# Fitting a minibinder to a bacterial DUF5615 protein

A surface that mixes oily side chains, charges and exposed backbone poses an awkward chemical problem. Burying the oily parts is favorable, but polar groups buried along with them lose their water and need new partners. Our target, a bacterial DUF5615 domain-containing protein, presents such a surface to an 87-residue minibinder.

Target sequence: MKIKLMLDEDVQIELASALKAEGIDAISAQEFGRKGLPDEEQLNFANNNGRVIFTYNVGDFVKLHGTFITQGRDHQGIVVSKQLPISQALKGLLRLVNTLSADEMANRLEFLSNWLE

Starting binder: MEFEEFSEDLSEEAKEVLKILAEILESEDPERKVREIIKKYNINEFSKFFAALFARLRKKVGETKTKESFKRELENIVEFIRYVFSE

Modelled complex:
């Protein structure tokens, strides 16, 4: 199965549009009015929609991933990155989704920096 | 304080776990090596987080993943641990 993305609220909404233009199924948390919700609720929303979440909030999502491991809870995947220009984030995300399947991303946390040139 | 307990007290254990993961990654058969290591070590000696991590890896050995997919997952876990514990 091909990876479907959800961009966290701190990610440029224009990145979702750029991903869609490349044929990737991507949505933005900003489109659903999910500002200010806890990170766990954002992850649960992505999970319930079969989506890998992409976020610039590295620290909080790394901790959340560790909590899910400890609790034996599943998620559909997390990609974290420092703040990047849209073009760089797009490039890394395209490389990632063209390399990994949705099944491979399940319960995994990836650092987008590994997917940049 | 509230949701950061797993990362604050585990740095020395993380070093030992990283050595174990490196041994698995260097083996010719990482999935077999995971089974051997989990059998060899008393999982209850690890913190709740690392015990859960090894249980997760043990379950993955029983799944229909390719050798390459399993190795990539191990490398990803190593990177996660290094990031969290500044190793």

Every structure and effect described here comes from computational prediction, not measurement. The binder meets the target mainly through its third and fourth helices, and each step mutates the best design so far.

## Step 1: Positions 72 and 80

Two mutations arrive in binder helix 4: arginine 72 to threonine and phenylalanine 80 to leucine. Arg72 rests on target Leu100, near the like charge of target Arg108, while Phe80 lies against target Val62 and His65.

The pair leaves a much weaker predicted binder and is discarded. The variant cannot be placed reliably on the target, and this step alone cannot separate the two effects.

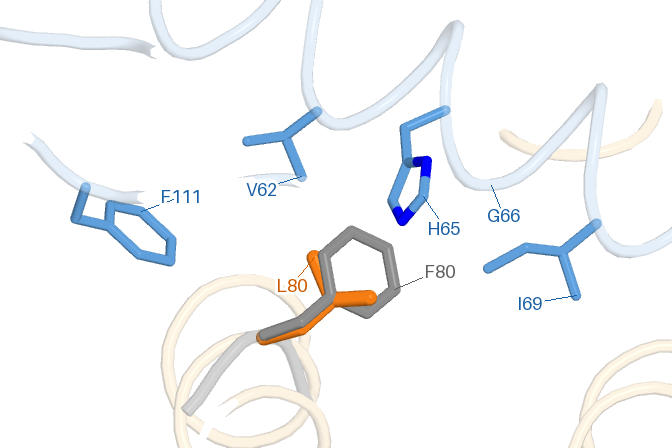
Phenylalanine 80 to leucine, with the old side chain gray, the new one orange, and target Val62, His65, Gly66, Ile69 and Phe111 blue. Only one of the repeated predictions is pictured each time, with dashes for its possible hydrogen bonds; the text follows the consensus of the predictions, so the two can differ.

## Step 2: Position 80

Now phenylalanine 80 to leucine comes alone, replacing the ring that meets target Val62 and His65.

This variant shows a loss of predicted affinity. Leu80 still reaches His65 but loses Val62, probably because it is too small to span both. The setback is milder than in step 1, suggesting that the threonine added to the damage there.

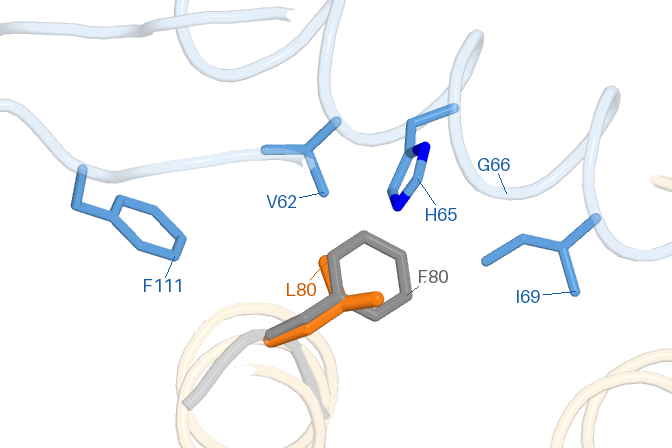
Phenylalanine 80 to leucine, beside target Val62, His65, Gly66, Ile69 and Phe111.

## Step 3: Positions 49 and 53

Binder helix 3 receives phenylalanine 49 to histidine and leucine 53 to glutamate. Both original residues press against target Ile69.

The modelled hold becomes far looser than that of the best design so far, with no dependable bound arrangement. Polar groups are plausibly poor company for isoleucine's hydrocarbon side chain, though neither mutation can be singled out.

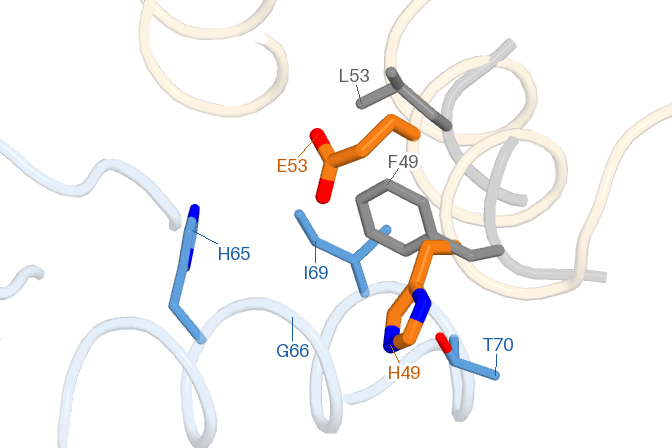
Phenylalanine 49 to histidine and leucine 53 to glutamate, overlaid on the earlier pose near target His65, Gly66, Ile69 and Thr70.

## Step 4: Position 56

Arginine 56 to methionine changes a helix 3 residue that touches target Ile69 and Asn107 and hydrogen bonds to the latter's backbone.

The result is predicted to be a weaker binder. Met56 only grazes those two residues, and binder Asn76 stops packing against target Arg108. Methionine is long but cannot donate arginine's hydrogen bonds, a likely reason for the decline.

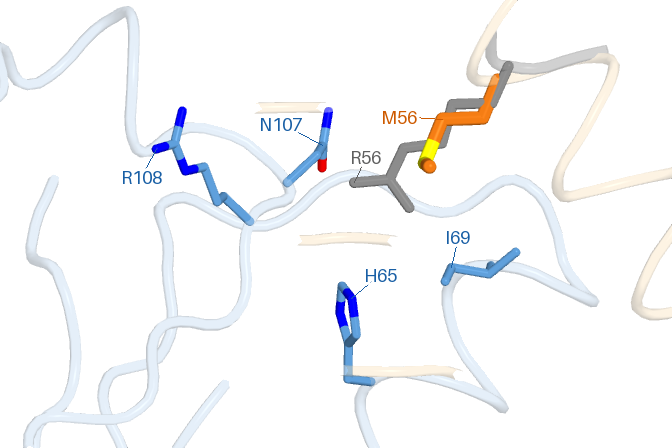
Arginine 56 to methionine, with target His65, Ile69, Asn107 and Arg108.

## Step 5: Position 65

Lysine 65 to tyrosine alters a binder loop residue that has no lasting contact with the target.

Predicted affinity falls sharply, and the binder's placement becomes uncertain. The contacts do not explain why.

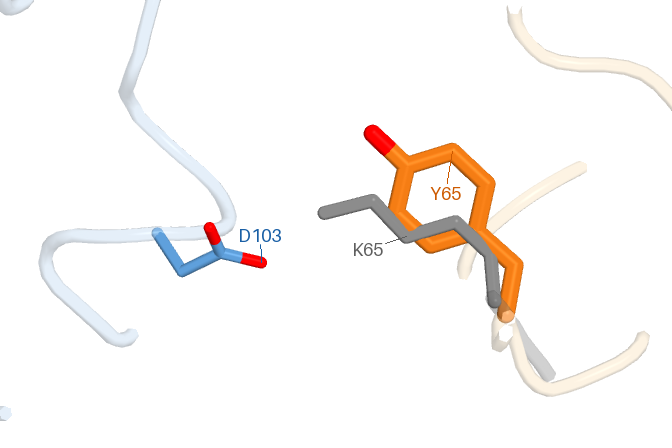
Lysine 65 to tyrosine, overlaid on the earlier pose near target Asp103.

## Step 6: Positions 72 and 80

This step combines arginine 72 to leucine with phenylalanine 80 to lysine. The arginine contacts target Leu100, and the ring covers target Val62 and His65.

The computed grip is much looser, and no trustworthy complex emerges. Putting lysine's charge against a valine may be costly, but the leucine's share is unknown.

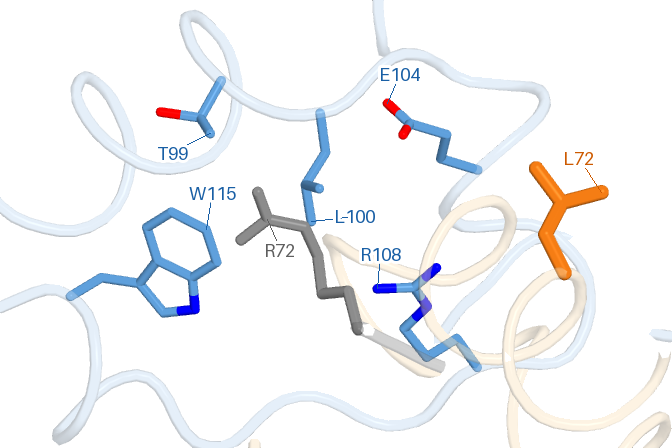
Arginine 72 to leucine, overlaid on the earlier pose by target Thr99, Leu100, Glu104, Arg108 and Trp115.

## Step 7: Position 72

Arginine 72 to tyrosine puts a neutral ring where a positive side chain leans on target Leu100, close to target Arg108.

This leaves a binder that is expected to be weaker. Tyr72 loses Leu100 and merely brushes Arg108. The arginine's flexible reach may be worth more than any relief from charge repulsion.

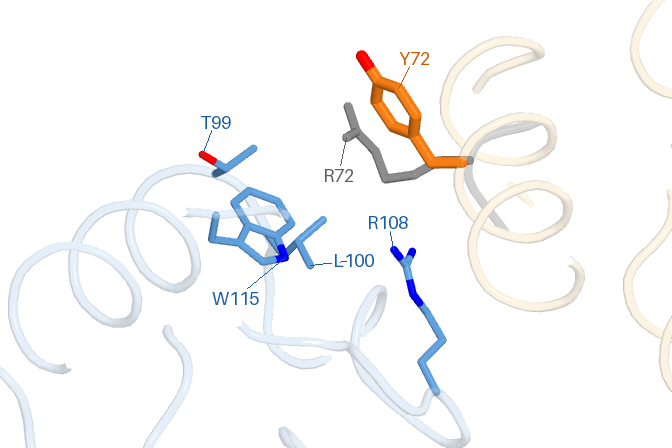
Arginine 72 to tyrosine, among target Thr99, Leu100, Arg108 and Trp115.

## Step 8: Positions 53 and 79

Leucine 53 to glutamate comes with glutamate 79 to asparagine. Binder Leu53 touches target Ile69, while Glu79, in helix 4, lies on target Phe111 and hydrogen bonds to target Asn114.

The variant suffers a large loss of predicted affinity and has no convincing position on the target. As in step 3, a charge beside Ile69 is suspect, but the shorter residue at 79 could also fall short of its partners.

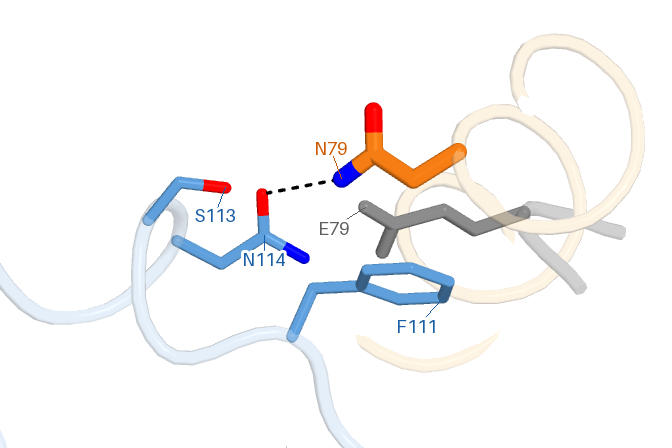
Glutamate 79 to asparagine, facing target Phe111, Ser113 and Asn114.

## Step 9: Position 76

Asparagine 76 to aspartate changes a helix 4 residue facing a target strand. There it contacts Arg108 and hydrogen bonds to Glu110 and the backbone of Leu109.

The predicted hold loosens greatly, leaving no reliable pose. Aspartate has nearly the same shape as asparagine, so the likely trouble is its negative charge, which would sit close to target Glu110.

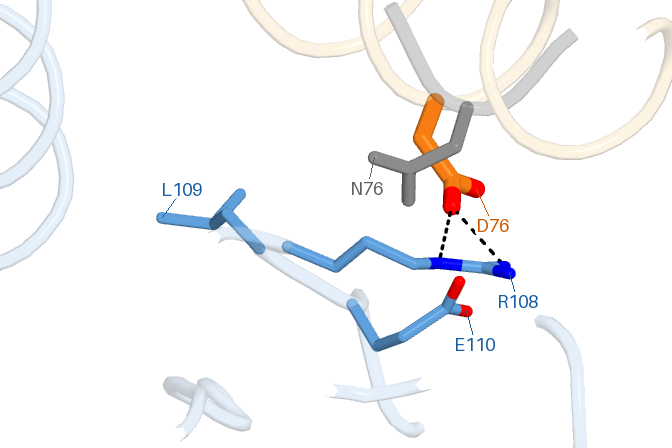
Asparagine 76 to aspartate, opposite target Arg108, Leu109 and Glu110.

## Step 10: Positions 6 and 69

The starting binder, still the best design so far, receives phenylalanine 6 to proline and serine 69 to alanine. Phe6, in a loop, has no regular target partner, and Ser69, in helix 4, skims target Glu104 and Arg108.

Together they make a stronger predicted binder, and both are carried forward. Neither new residue keeps contact with the target, so the contacts offer no explanation. Proline might stiffen the loop, or alanine might steady the helix.

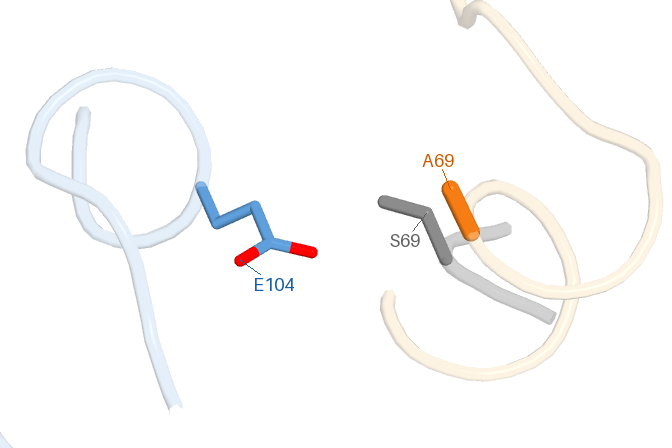
Serine 69 to alanine, near target Glu104.

## Step 11: Position 56

Next is arginine 56 to glycine. In the updated design, Arg56 touches target Ile69, hydrogen bonds to the backbone of target Arg73 and forms a salt bridge with target Asp74.

Computed affinity drops steeply. Gly56 keeps none of these contacts, and new ones elsewhere (binder Met1, Phe3 and Phe80 with target Thr70, Thr67 and Ile69, respectively) do not compensate. Losing the side chain probably removes an anchor, and glycine may also destabilize the helix.

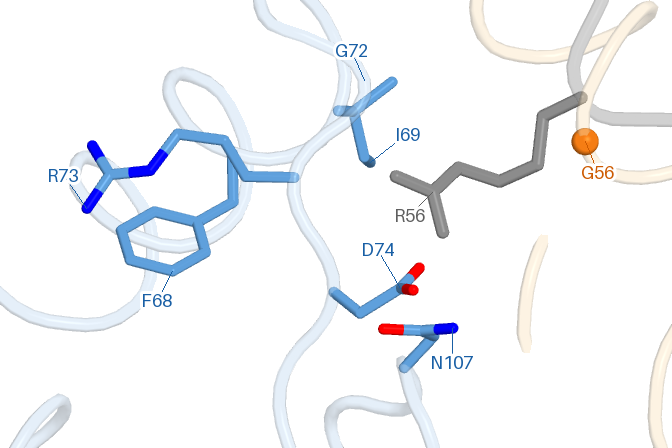
Arginine 56 to glycine, with target Phe68, Ile69, Arg73, Asp74 and Asn107.

## Step 12: Position 2

Glutamate 2 to methionine removes a charge from the binder's opening loop, at a position without a persistent target contact.

The modelled hold stays about as it was, and the mutation is not kept. Binder Phe3 picks up target Lys63, but Met2 finds no stable partner, which may be why so little changes.

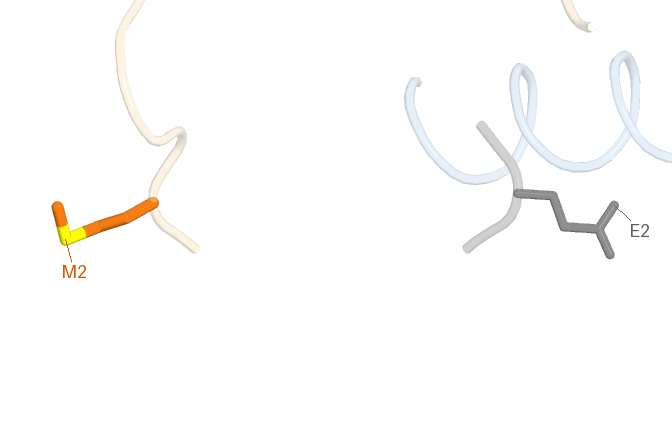
Glutamate 2 to methionine, with the old binder overlaid on the new pose and no target residue close enough to draw.

## Step 13: Positions 49 and 53

Phenylalanine 49 to glutamine and leucine 53 to valine replace two of the binder side chains around target Ile69.

The prediction is a far weaker binder with no well-defined docking position. One replacement is polar and the other shorter, so together they probably cover Ile69 poorly.

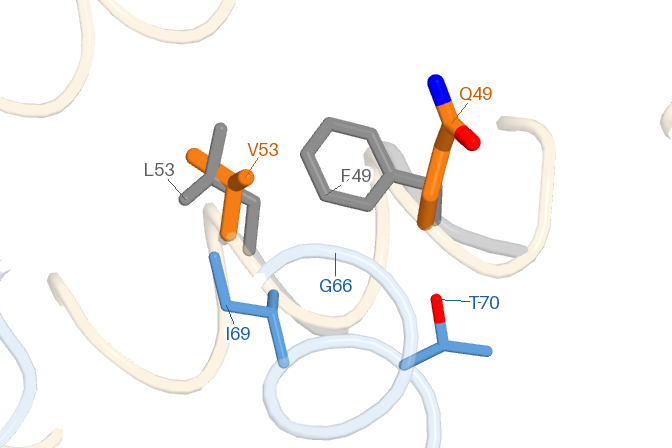
Phenylalanine 49 to glutamine and leucine 53 to valine, overlaid on the earlier pose by target Gly66, Ile69 and Thr70.

## Step 14: Position 84

Valine 84 to leucine lengthens a helix 4 side chain that only just reaches target Val62.

The variant gains predicted affinity and becomes the best design so far. Leu84 settles against target Val62 and Lys63, suggesting that its extra reach extends the hydrophobic contact. Elsewhere, binder Phe3 gains target Lys63 and binder Phe80 gains target Ile69, while binder Ala52 and Asn76 lose their packing against target Thr70 and Arg108, respectively.

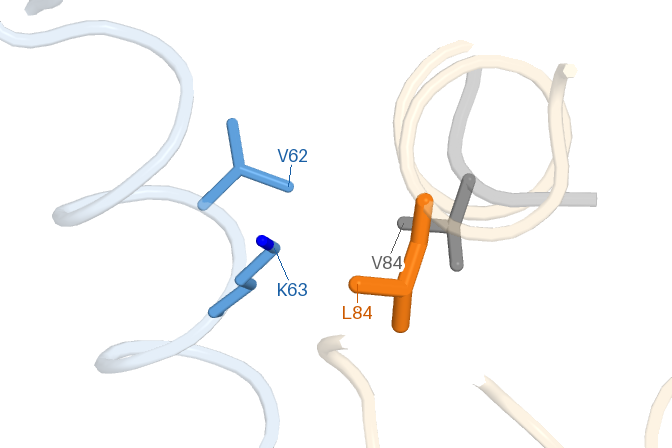
Valine 84 to leucine, beside target Val62 and Lys63.

## Step 15: Positions 3 and 56

Phenylalanine 3 to leucine is paired with arginine 56 to aspartate. Binder Phe3 lies on target Lys63 and Gly66. Arg56 touches target Ile69 and now hydrogen bonds to the backbones of target Phe68 and Arg73.

The expected hold is much looser, and both mutations are dropped. Leu3 retains only Gly66, Asp56 disengages, and binder Leu53 loses Ile69, although binder Glu73 gains a salt bridge to target Arg108. Aspartate's short reach and inability to donate hydrogen bonds fit the earlier results at 56, but the loop mutation may contribute too.

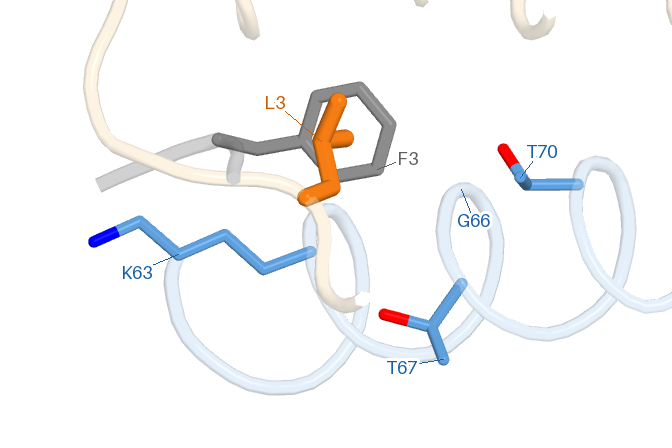
Phenylalanine 3 to leucine, near target Lys63, Gly66, Thr67 and Thr70.

## Step 16: Position 76

Asparagine 76 to alanine trims a binder residue that, at this point, hydrogen bonds to the backbone of target Leu109.

This leaves a stronger predicted binder, and the mutation is kept. Ala76 lightly touches target Leu109 and Glu110. Binder Glu73 now packs and forms a salt bridge with target Arg108, and binder Phe80 adds target Gly66. A small, helix-friendly residue may let its neighbors seat better. The hydrogen bond appears dispensable, which supports charge as the problem in step 9.

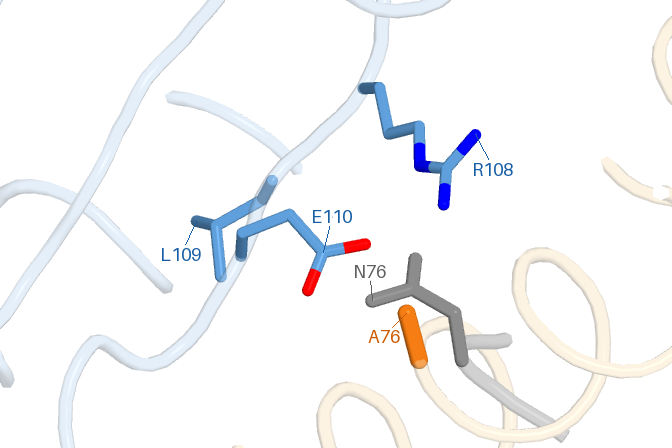
Asparagine 76 to alanine, opposite target Arg108, Leu109 and Glu110.

## What this target wants from a binder

The best design overall carries phenylalanine 6 to proline, serine 69 to alanine, asparagine 76 to alanine and valine 84 to leucine. It is predicted to bind far better than the start, with a confidently modelled interface.

Final binder: MEFEEPSEDLSEEAKEVLKILAEILESEDPERKVREIIKKYNINEFSKFFAALFARLRKKVGETKTKEAFKRELEAIVEFIRYLFSE

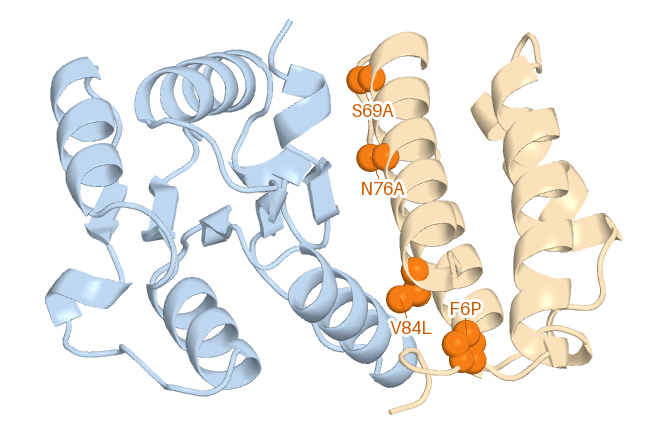
The final complex, with the target pale blue, the binder pale orange and the side chains that differ from the start as orange spheres.

The predictions favor generous hydrophobic coverage of the target helix from Val58 to Thr70. Binder Phe49, Ala52, Leu53 and Phe80 surround target Ile69, while binder Phe80, Tyr83 and Leu84 enclose target Val62. Phenylalanine does better than leucine at 80, and leucine better than valine at 84.

Among the binder's polar residues, they favor arginine at 56, long enough to donate hydrogen bonds to the target backbone. Glu73 and Glu79 pair with target Arg108 and Asn114, respectively, and between them position 76 does best as a small, neutral alanine. Proline 6 and alanine 69 are favored as a pair, without direct contacts.

The predictions argue against a negative charge near target Glu110 and against replacing binder Arg56, Lys65 or Arg72, although the last two make no steady contact in the final complex. On the less direct evidence of paired mutations, they also discourage swapping the oily side chains around target Val62 and Ile69 for polar ones.